Engineer: The target is a type II toxin-antitoxin system PemK/MazF family toxin from the Patescibacteria group.
Target sequence: MKTAQEIGQLFVNWTKKKLRHHLKEDIILKNEIAELFYREGQIWWTALGKNIGFEMDGKKEEFHRPVLILKKYNEHMCFVLPLTTQVKDQKVWYQVGVSGSDKKRAVNITQGRAISTRRLLRKDSVVEQEELQNVKDAFVKQFI
Starting nanobody, numbered sequentially like the target: EVQLVESGGGLVQAGGSLRLSCVASGIIKNSVYMAWYRQPPGNERDWVATIQGDYTDYADSVKGRFTVSRDNAKNTLYLQMNSLEPEDTATYYCWDSKYEIWGQGTLVTVSS

Predicted complex (target, then binder):
């Protein structure tokens, strides 16, 4: 069991990482704009951070967690669903297949979050197209 | 059309260094996000390093030993690999987010 002091140190550690992500620059050349290219259905490792209560956290000292890109708003903002490698409460976890793997990933359809694309770190995988639509349908039913 | 071509792989003894290159060709535009991945023999492709503008990030297993960089004038992504270990043996791939393309890979073998 972590003490309040140990938990406080996690928030301090995350704040240092958070600042680095906040200060990322989009490279904008006056006549050429090179933006992070991402799309719906991709799974990206993200700087999810240290959050509050039962909100999902990023793991380890870097506070990273994979998320599914559910909606691309623009080159700066997207809506994501966090993933886990461990099976937990079935009613909040939706299993999806990914291209190039026979293993499924667990997506938390109740903890969707709009995030800055500055949190996106690296591409992990891509959800199969039919599975992506199934996740969207499940999310809509749960959200509304 | 855009292609990524990796080069610079080879056989090296543990403790040695290599510099990998990834040249983008075709209709060339600056890509904000490029990355290096590697696939060890008989294993899945693993992330190694990312460059996004001035931001760089590394897998824990290579931090302090590998450095990613690029030369936008040459449309070339580099991976400087120092203090190589046998566990670094893999085919190394360059990835570009804008075109969602991979290079063909360059093999790195680190002997003990």
């Amino acid at each position: 069991m972590k003490t309040a002091q140990e938990i406080g140190q996690l928030f301090v550690n995350w704040t240092k990482k958070k600042l680095r992500h906040h200060l990322k620059e989009d490279i904008i050349l006056k006549n050429e704009i090179a933006e992070l290219f991402y799309r719906e259905g991709q799974i990206w490792w993200t700087a999810l951070g240290k959050n509050i209560g039962f909100e999902m956290d990023g793991k380890k000292e870097e506070f990273h967690r994979p998320v599914l890109i559910l909606k691309k708003y623009n080159e700066h903002m997207c809506f994501v669903l966090p993933l886990t490698t461990q099976v937990k409460d079935q009613k909040v976890w939706y299993q999806v297949g990914v291209s190039g793997s026979d293993k499924k990933r667990a997506v938390n359809i109740t903890q969707g979050r709009a995030i800055s694309t500055r949190r996106l770190l690296r591409k992990d995988s891509v959800v199969e197209q039919e599975e992506l639509q199934n996740v969207k349908d499940a999310f809509v039913k749960q959200f509304i | 059309e855009v292609q990524l071509v990796e080069s610079g792989g080879g056989l090296v003894q543990a403790g040695g260094s290599l510099r990998l290159s990834c040249v983008a060709s075709g209709i060339i535009k600056n890509s904000v996000y490029m990355a290096w991945y590697r696939q060890p023999p008989g294993n899945e492709r693993d992330w190694v390093a990312t460059i996004q503008g001035d931001y760089t990030d590394y897998a824990d297993s290579v931090k302090g030993r590998f450095t990613v960089s690029r030369d936008n004038a040459k449309n070339t992504l580099y991976l400087q690999m120092n203090s190589l270990e046998p566990e670094d043996t893999a085919t190394y791939y360059c990835w570009d987010s804008k075109y969602e393309i991979w290079g063909q890979g360059t093999l790195v073998t680190v002997s003990s």
Every structure here, and every verdict on binding, is computed by a structure prediction model scoring the interface; none is measured.

The starting nanobody is the first parent. Tell me whether p.Tyr33Phe in CDR1, with p.Trp95Val and p.Lys98Tyr in CDR3, affects how the binder binds the target.

Analyst: It seems to: binding is predicted to weaken, so the parent stays. In the parent, binder Tyr33 lies against target Leu36 and Trp44 and hydrogen-bonds to the backbone of target Leu121. Trp95 covers target Lys123, and Lys98 rests on target Phe37. The model can't place the candidate reliably, so none of these contacts can be counted on. One plausible factor is that valine offers Lys123 far less surface than tryptophan.

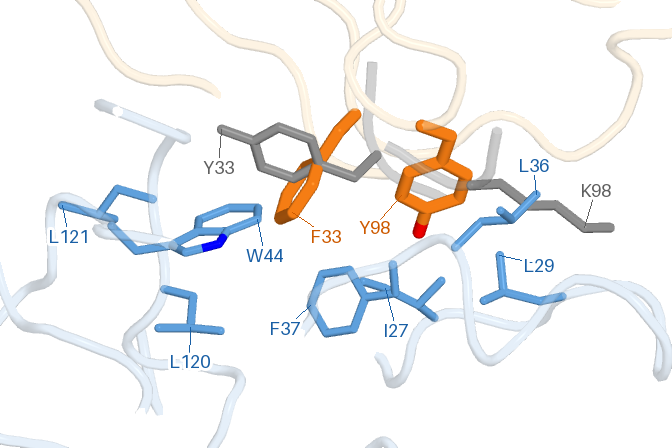
Binder p.Tyr33Phe and p.Lys98Tyr near target Leu36, Phe37, Trp44 and Leu121, with the old side chains in gray, the new ones in orange and the target's residues in blue. These views use one predicted model apiece and draw its polar contacts as dashes; the text follows the consensus of the predictions, so the two can differ.

Engineer: Would you expect three neighbouring CDR1 replacements, p.Ser31Glu, p.Val32Leu and p.Tyr33Ser, to destabilise the binder–target complex?

Analyst: Yes, the complex is predicted to be destabilised, and the parent is kept. Ser31 only grazes target Ala34, but Val32 sits against target Ala34, Glu35 and Leu36, beside Tyr33's contacts. The candidate has no dependable pose. Serine is probably too small and polar to replace Tyr33 against Leu36 and Trp44, though the three changes can't be separated.

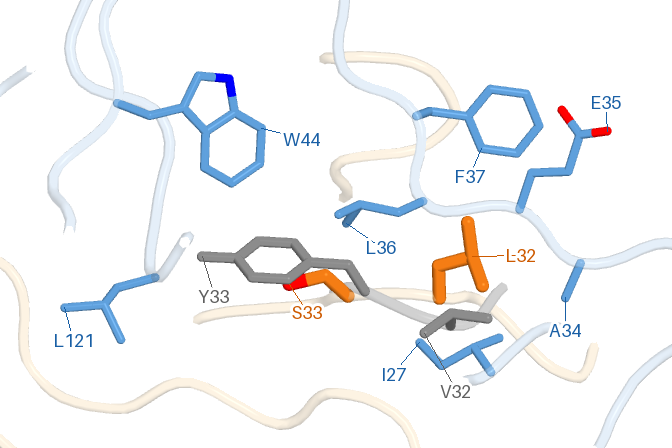
Binder p.Val32Leu and p.Tyr33Ser near target Ala34, Glu35, Leu36 and Trp44.

Engineer: How does p.Asp54Glu plus p.Tyr55Gly in CDR2, with p.Ser97Arg in CDR3, stack up against the parent on binding?

Analyst: Behind it, by prediction; the parent is unchanged. Asp54 has no steady contact with the target here, and Ser97 merely brushes target Leu36 and Phe37. Tyr55 does more, lying against target Lys24. The new interface can't be modelled with confidence. Glycine has no side chain to cover Lys24, which may contribute to the loss.

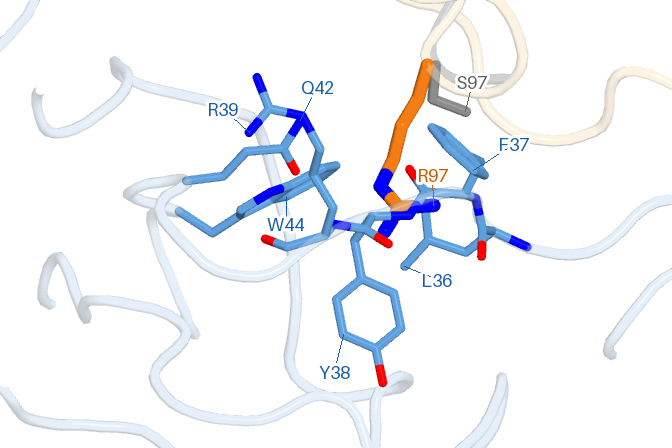
Binder p.Ser97Arg near target Leu36, Phe37 and Arg39, with the variant laid onto the parent's pose.

Engineer: Tell me whether p.Tyr33Asn in CDR1, p.Gln52Ala in CDR2 and p.Ser97Arg in CDR3 affect how the binder binds the target.

Analyst: They seem to: binding is expected to weaken, and the parent remains. Tyr33 again gives up its place against target Leu36 and Trp44. Gln52 has only light contact with target Lys24, Leu36 and Leu120, and Ser97 is similarly marginal. No trustworthy arrangement emerges for the candidate. Asparagine's polar side chain is likely a poor match for Leu36 and Trp44.

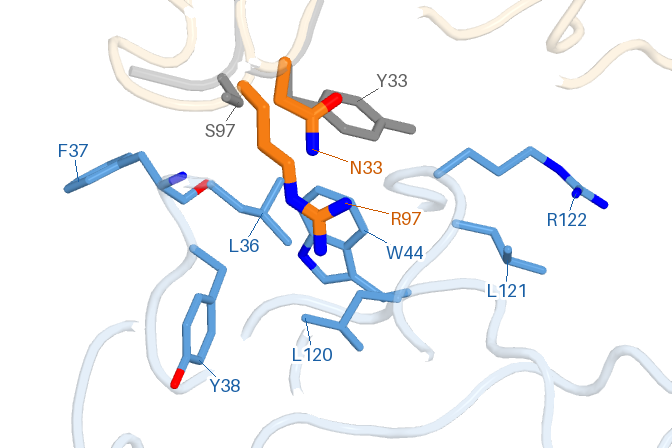
Binder p.Tyr33Asn and p.Ser97Arg near target Leu36, Phe37, Trp44 and Leu121, with the variant laid onto the parent's pose.

Engineer: Would you expect p.Tyr33Met in CDR1 and p.Gly53Asn in CDR2 to destabilise the binder–target complex?

Analyst: Yes, destabilisation is predicted, so neither replacement is carried forward. Tyr33 has the packing and hydrogen bond already described, while Gly53 just touches target Ile27. The model is unsure where the candidate sits, and the contacts don't show which replacement is responsible.

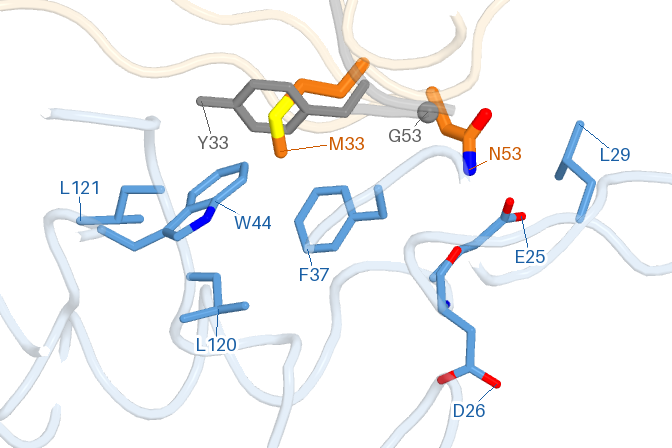
Binder p.Tyr33Met and p.Gly53Asn near target Leu29, Phe37, Trp44 and Leu121.

Engineer: How does the variant with p.Asn30Gln in CDR1 and p.Lys98Ile in CDR3 stack up against the parent on binding?

Analyst: Behind it, according to the model, and the parent holds. Asn30 hydrogen-bonds to target Glu32, and Lys98 lies against target Phe37. Neither contact can be confirmed after the change, because the pose is uncertain. Glutamine can still hydrogen-bond and isoleucine can still pack, so the contacts alone don't explain the result.

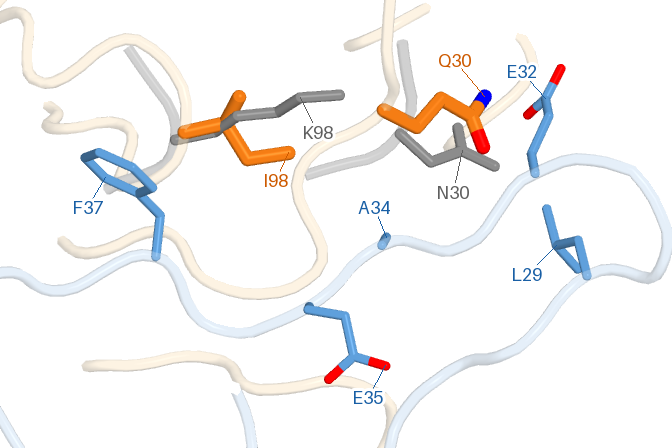
Binder p.Asn30Gln and p.Lys98Ile near target Glu32, Glu35 and Phe37, with the variant laid onto the parent's pose.

Engineer: Tell me whether p.Asn30Glu in CDR1, p.Gly53Ile in CDR2 and p.Glu100Leu in CDR3 affect how the binder binds the target.

Analyst: They seem to: weaker binding is predicted, and the parent stays. Glu100 is the busiest of the three, with a salt bridge to target Arg39 and a hydrogen bond to target Gln42. Asn30 bonds to target Glu32, and Gly53 is peripheral. The candidate's interface is unresolved. Leucine carries no charge to pair with Arg39, a likely part of the problem.

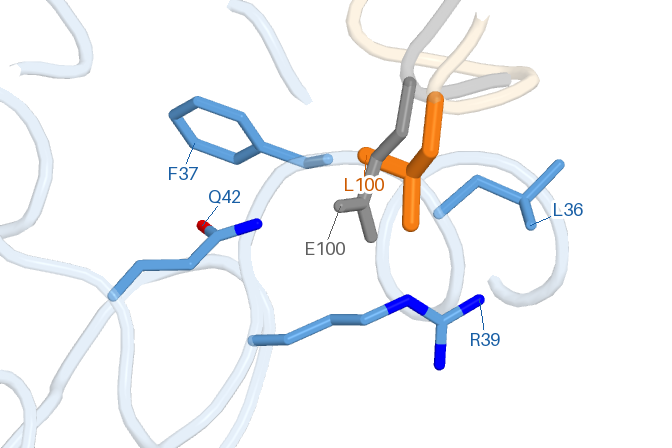
Binder p.Glu100Leu near target Leu36, Phe37, Arg39 and Gln42.

Engineer: Would you expect p.Thr56Asp in CDR2 and p.Glu100Met in CDR3 to destabilise the binder–target complex?

Analyst: Yes, the complex is computed to be less stable, and the parent is retained. Thr56 has no steady target contact, whereas Glu100 makes the Arg39 and Gln42 interactions. The model offers no firm pose for the candidate. Methionine, like leucine, is uncharged and can't replace the salt bridge, which probably matters.

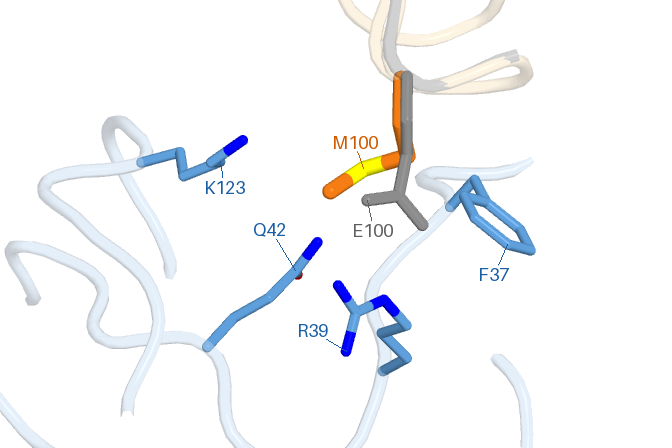
Binder p.Glu100Met near target Phe37, Arg39, Gln42 and Lys123, with the variant laid onto the parent's pose.

Engineer: How does a candidate with p.Tyr33Met in CDR1, p.Tyr55His in CDR2 and p.Ser97Asn in CDR3 stack up against the parent on binding?

Analyst: Ahead of it, in the predictions, so all three replacements carry forward into a new parent. Met33 still lies against target Leu36 and Trp44, without tyrosine's hydrogen bond to Leu121. His55 still covers target Lys24. Asn97 turns a glancing contact into packing on target Phe37 plus a hydrogen bond to its backbone. Glu100 no longer packs on Arg39. The new polar contact at Asn97 may help, but the three replacements aren't tested apart.

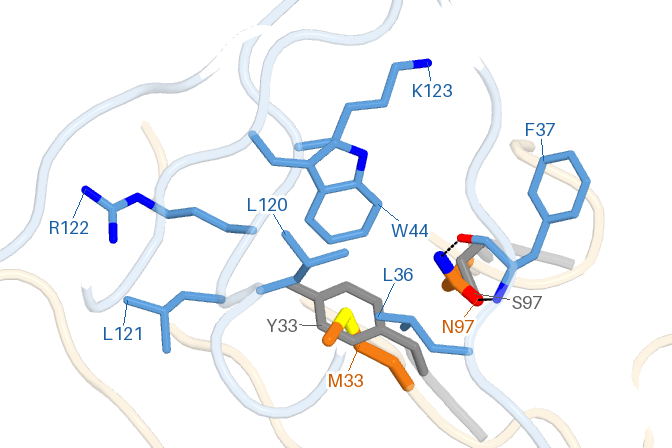
Binder p.Tyr33Met and p.Ser97Asn near target Leu36, Phe37, Trp44 and Leu121.

Engineer: On that new parent, tell me whether p.Val32Ile in CDR1, with p.Gly53Asp and p.Thr56Ser in CDR2, affects how the binder binds the target.

Analyst: It seems to: binding is predicted to weaken, and the parent stays. Yet the contacts look intact or fuller. Ile32 keeps target Ala34 and Glu35 and adds Leu36, Asp53 now packs on target Ile27, and residue 56 keeps its backbone hydrogen bond to target Arg20. Nothing in these contacts explains the drop.

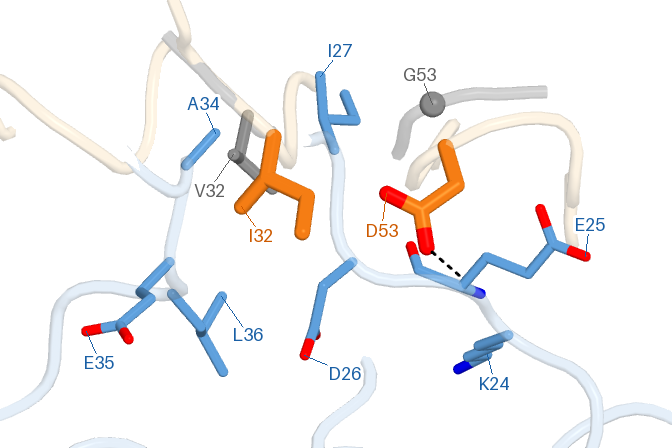
Binder p.Val32Ile and p.Gly53Asp near target Ile27, Ala34, Glu35 and Leu36.

Engineer: Would you expect p.Val32Tyr and p.Met33Tyr in CDR1, with p.Asn97Ser in CDR3, to destabilise the binder–target complex?

Analyst: Yes, and by a large margin in the predictions; the parent is kept. Two of these changes restore the starting residues at 33 and 97. The parent's Val32 rests on Ala34 and Glu35, Met33 on Leu36 and Trp44, and Asn97 bonds to Phe37's backbone. With the candidate's placement unreliable, all of that is in doubt. Serine's shorter side chain may not reach as asparagine does, but the share of each change is unknown.

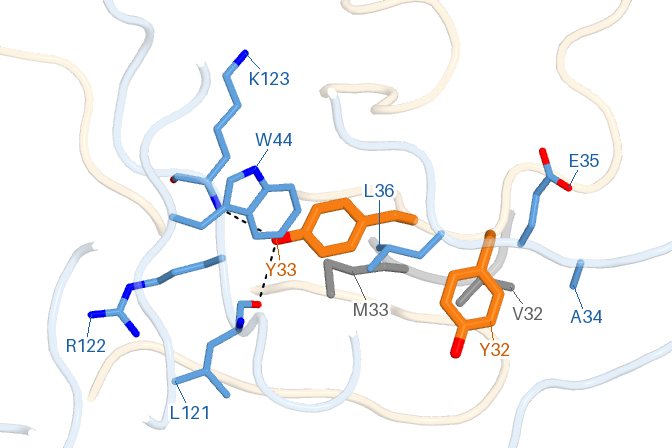
Binder p.Val32Tyr and p.Met33Tyr near target Ala34, Glu35, Leu36 and Trp44.

Engineer: How does the p.Val32Arg, p.Lys98Trp variant, one replacement in CDR1 and one in CDR3, stack up against the parent on binding?

Analyst: Far ahead of it, by prediction, and both replacements carry forward. Val32 packed on target Ala34 and Glu35; Arg32 packs on Glu35 and forms a salt bridge with it. Lys98 had little contact with Phe37, while Trp98 lies against target Glu35 and Leu36. The whole pose also shifts, bringing binder Lys29 into a salt bridge with Glu35 and Ser31 into hydrogen bonds with it. Positive charge beside acidic Glu35 is a likely contributor, though the pair can't be split.

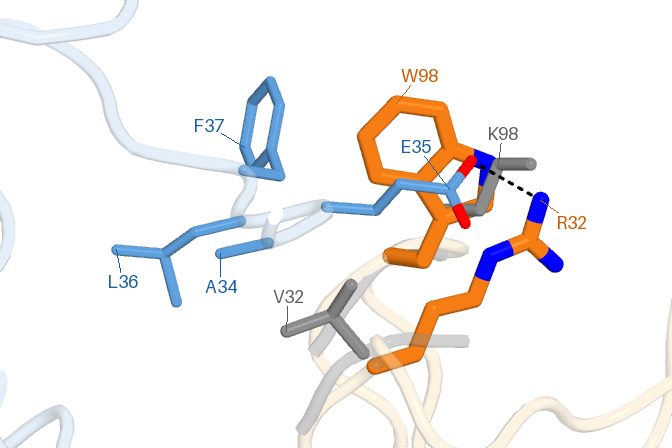
Binder p.Val32Arg and p.Lys98Trp near target Ala34, Glu35, Leu36 and Phe37.

Engineer: With Arg32 and Trp98 now in the parent, tell me whether p.Arg32Phe in CDR1, p.Asp54Asn in CDR2 and p.Trp98Ile in CDR3 affect how the binder binds the target.

Analyst: They seem to: much weaker binding is predicted, so the parent stands. Arg32 and Trp98 both engage Glu35. In the shifted pose Asp54 matters too, with a salt bridge to target Lys30 and a backbone-to-backbone hydrogen bond with target Ile28. The candidate's pose is not credible enough to read. Phenylalanine can't pair with Glu35's charge, which probably accounts for some of the loss.

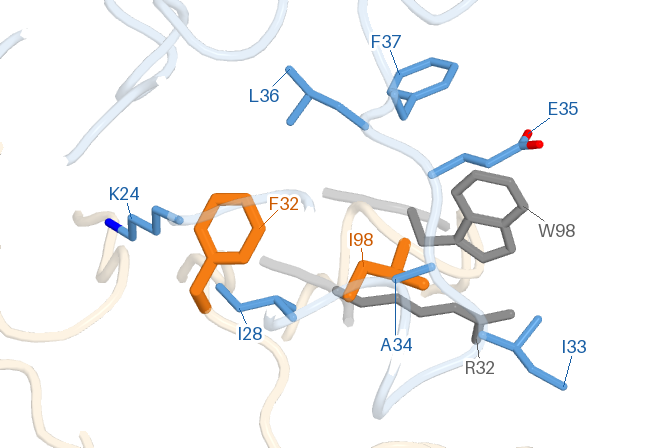
Binder p.Arg32Phe and p.Trp98Ile near target Ala34, Glu35, Leu36 and Phe37.

Engineer: Would you expect p.Met33Leu in CDR1, with p.Thr50Ile and p.Asp54Glu in CDR2, to destabilise the binder–target complex?

Analyst: Yes, strongly, according to the model, and the parent is unchanged. Leu33 keeps the packing on Leu36 and Trp44, and residue 50 still only skims target Leu121 and Arg122. The visible change is at 54, where Glu54 loses both Ile28 and Lys30 and just touches target Asp26. Elsewhere, Gln52 loses its hydrogen bond to Lys24, and binder Asp60 its salt bridge with target Lys60. Glutamate has aspartate's charge on a longer side chain, so the misfit may be one of length.

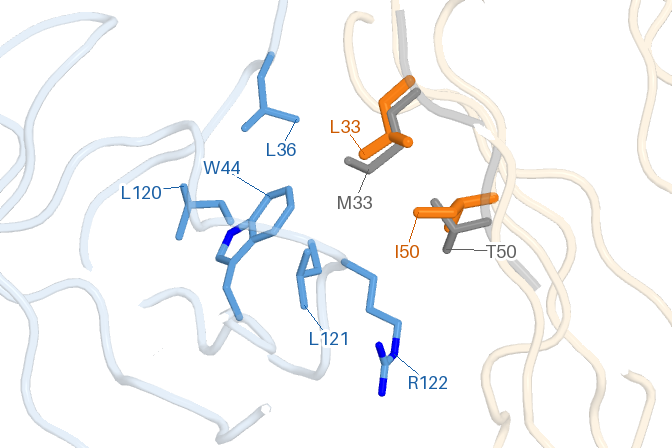
Binder p.Met33Leu and p.Thr50Ile near target Leu36, Trp44, Leu121 and Arg122.

Engineer: How does the variant with p.Gly53Lys and p.Asp54Ser, both in CDR2, stack up against the parent on binding?

Analyst: Behind it, in the predictions, and the parent remains. Lys53 does gain contacts, packing on target Glu32 and Ala34 and hydrogen-bonding to Glu32's backbone. Ser54, however, has no steady contact, and the salt bridge between Lys29 and Glu35 disappears, as does His55's packing on Ile28. Uncharged serine can't pair with Lys30, so the gains at 53 may not make up for what goes.

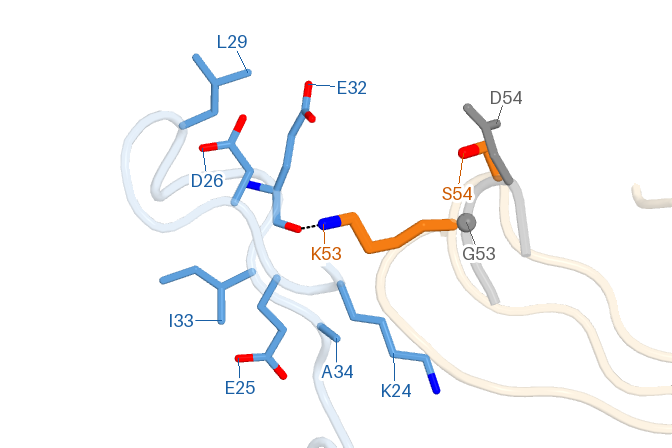
Binder p.Gly53Lys and p.Asp54Ser near target Lys24, Leu29, Glu32 and Ala34.

Engineer: Tell me whether p.His55Tyr in CDR2, with p.Trp98Tyr and p.Glu100Ile in CDR3, affects how the binder binds the target.

Analyst: It seems to: binding is predicted to weaken greatly, and the parent is kept. His55 packs on Ile28, and Trp98 on Glu35 and Leu36. Glu100 now forms a salt bridge with target Lys123 while keeping its hydrogen bond to Gln42. No clear pose survives the three changes. Isoleucine can't supply the negative charge that faces Lys123, a probable factor.

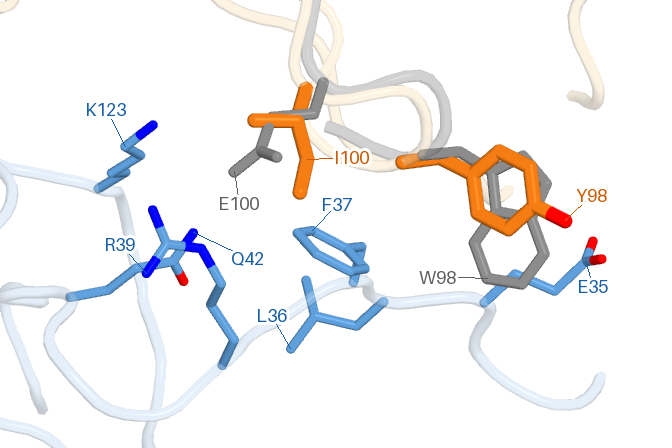
Binder p.Trp98Tyr and p.Glu100Ile near target Glu35, Leu36, Gln42 and Lys123, with the variant laid onto the parent's pose.

Engineer: Would you expect p.Arg32Tyr and p.Met33Phe, side by side in CDR1, to destabilise the binder–target complex?

Analyst: Yes, a large destabilisation is predicted, and neither replacement is adopted. Arg32's salt bridge with Glu35 and Met33's packing on Leu36 and Trp44 are both put at risk, and the model can't settle the candidate's position. Tyrosine is neutral, so it can't replace arginine's pairing with Glu35; how much Phe33 adds is unclear.

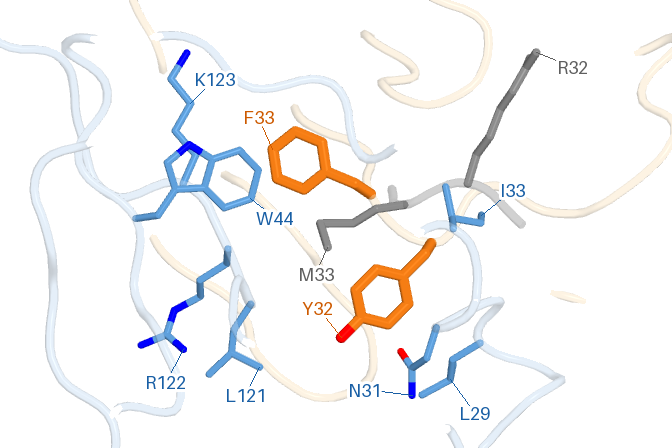
Binder p.Arg32Tyr and p.Met33Phe near target Ile33, Trp44, Leu121 and Lys123.

Engineer: Which design is best overall?

Analyst: The parent carrying p.Val32Arg, p.Tyr33Met, p.Tyr55His, p.Ser97Asn and p.Lys98Trp. It is predicted to be far better than the starting nanobody, though confidence in its modelled interface is only moderate.
Best design: EVQLVESGGGLVQAGGSLRLSCVASGIIKNSRMMAWYRQPPGNERDWVATIQGDHTDYADSVKGRFTVSRDNAKNTLYLQMNSLEPEDTATYYCWDNWYEIWGQGTLVTVSS

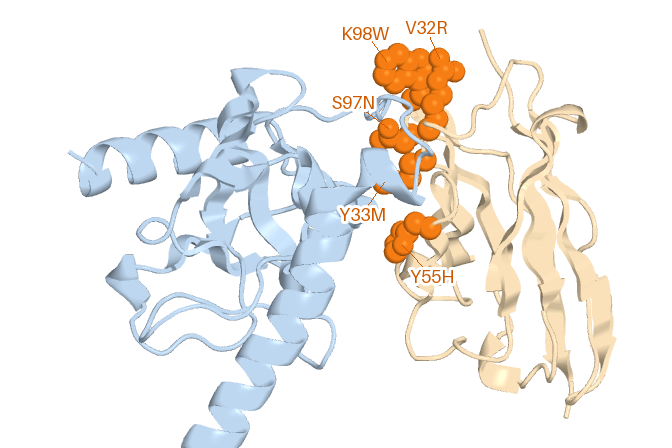
The whole final complex, with the target in pale blue, the binder in pale orange and the side chains that differ from the start as orange spheres.

Engineer: What does this target want from a binder?

Analyst: The predictions favor matching charge around a greasy centre. Target Glu35 draws positive side chains, here Arg32 and Lys29; aromatic replacements for Arg32 fare far worse, always alongside other changes. Basic Lys30 and Lys123 call for acids at 54 and 100. Asparagine, glutamate and serine all lose ground at 54, as do leucine, methionine and isoleucine at 100, though never tested alone.

At 33, facing Leu36 and Trp44, the best design has methionine. Small or polar residues look unsuitable, but methionine also appears in a losing candidate and leucine keeps the same packing in another, so the partners matter. In CDR3, the predictions favor asparagine at 97, against Phe37, and broad tryptophan at 98, against Glu35 and Leu36. Trp95, over Lys123, is worth keeping, on thinner evidence.

Avoid trading the acids at 54 and 100 for neutral residues, and be wary of filling Gly53: four different side chains there all come with weaker predicted binding, even when they add contacts. More contacts alone are no guarantee. Since every candidate combines replacements, testing them singly is the natural way to find out which ones matter.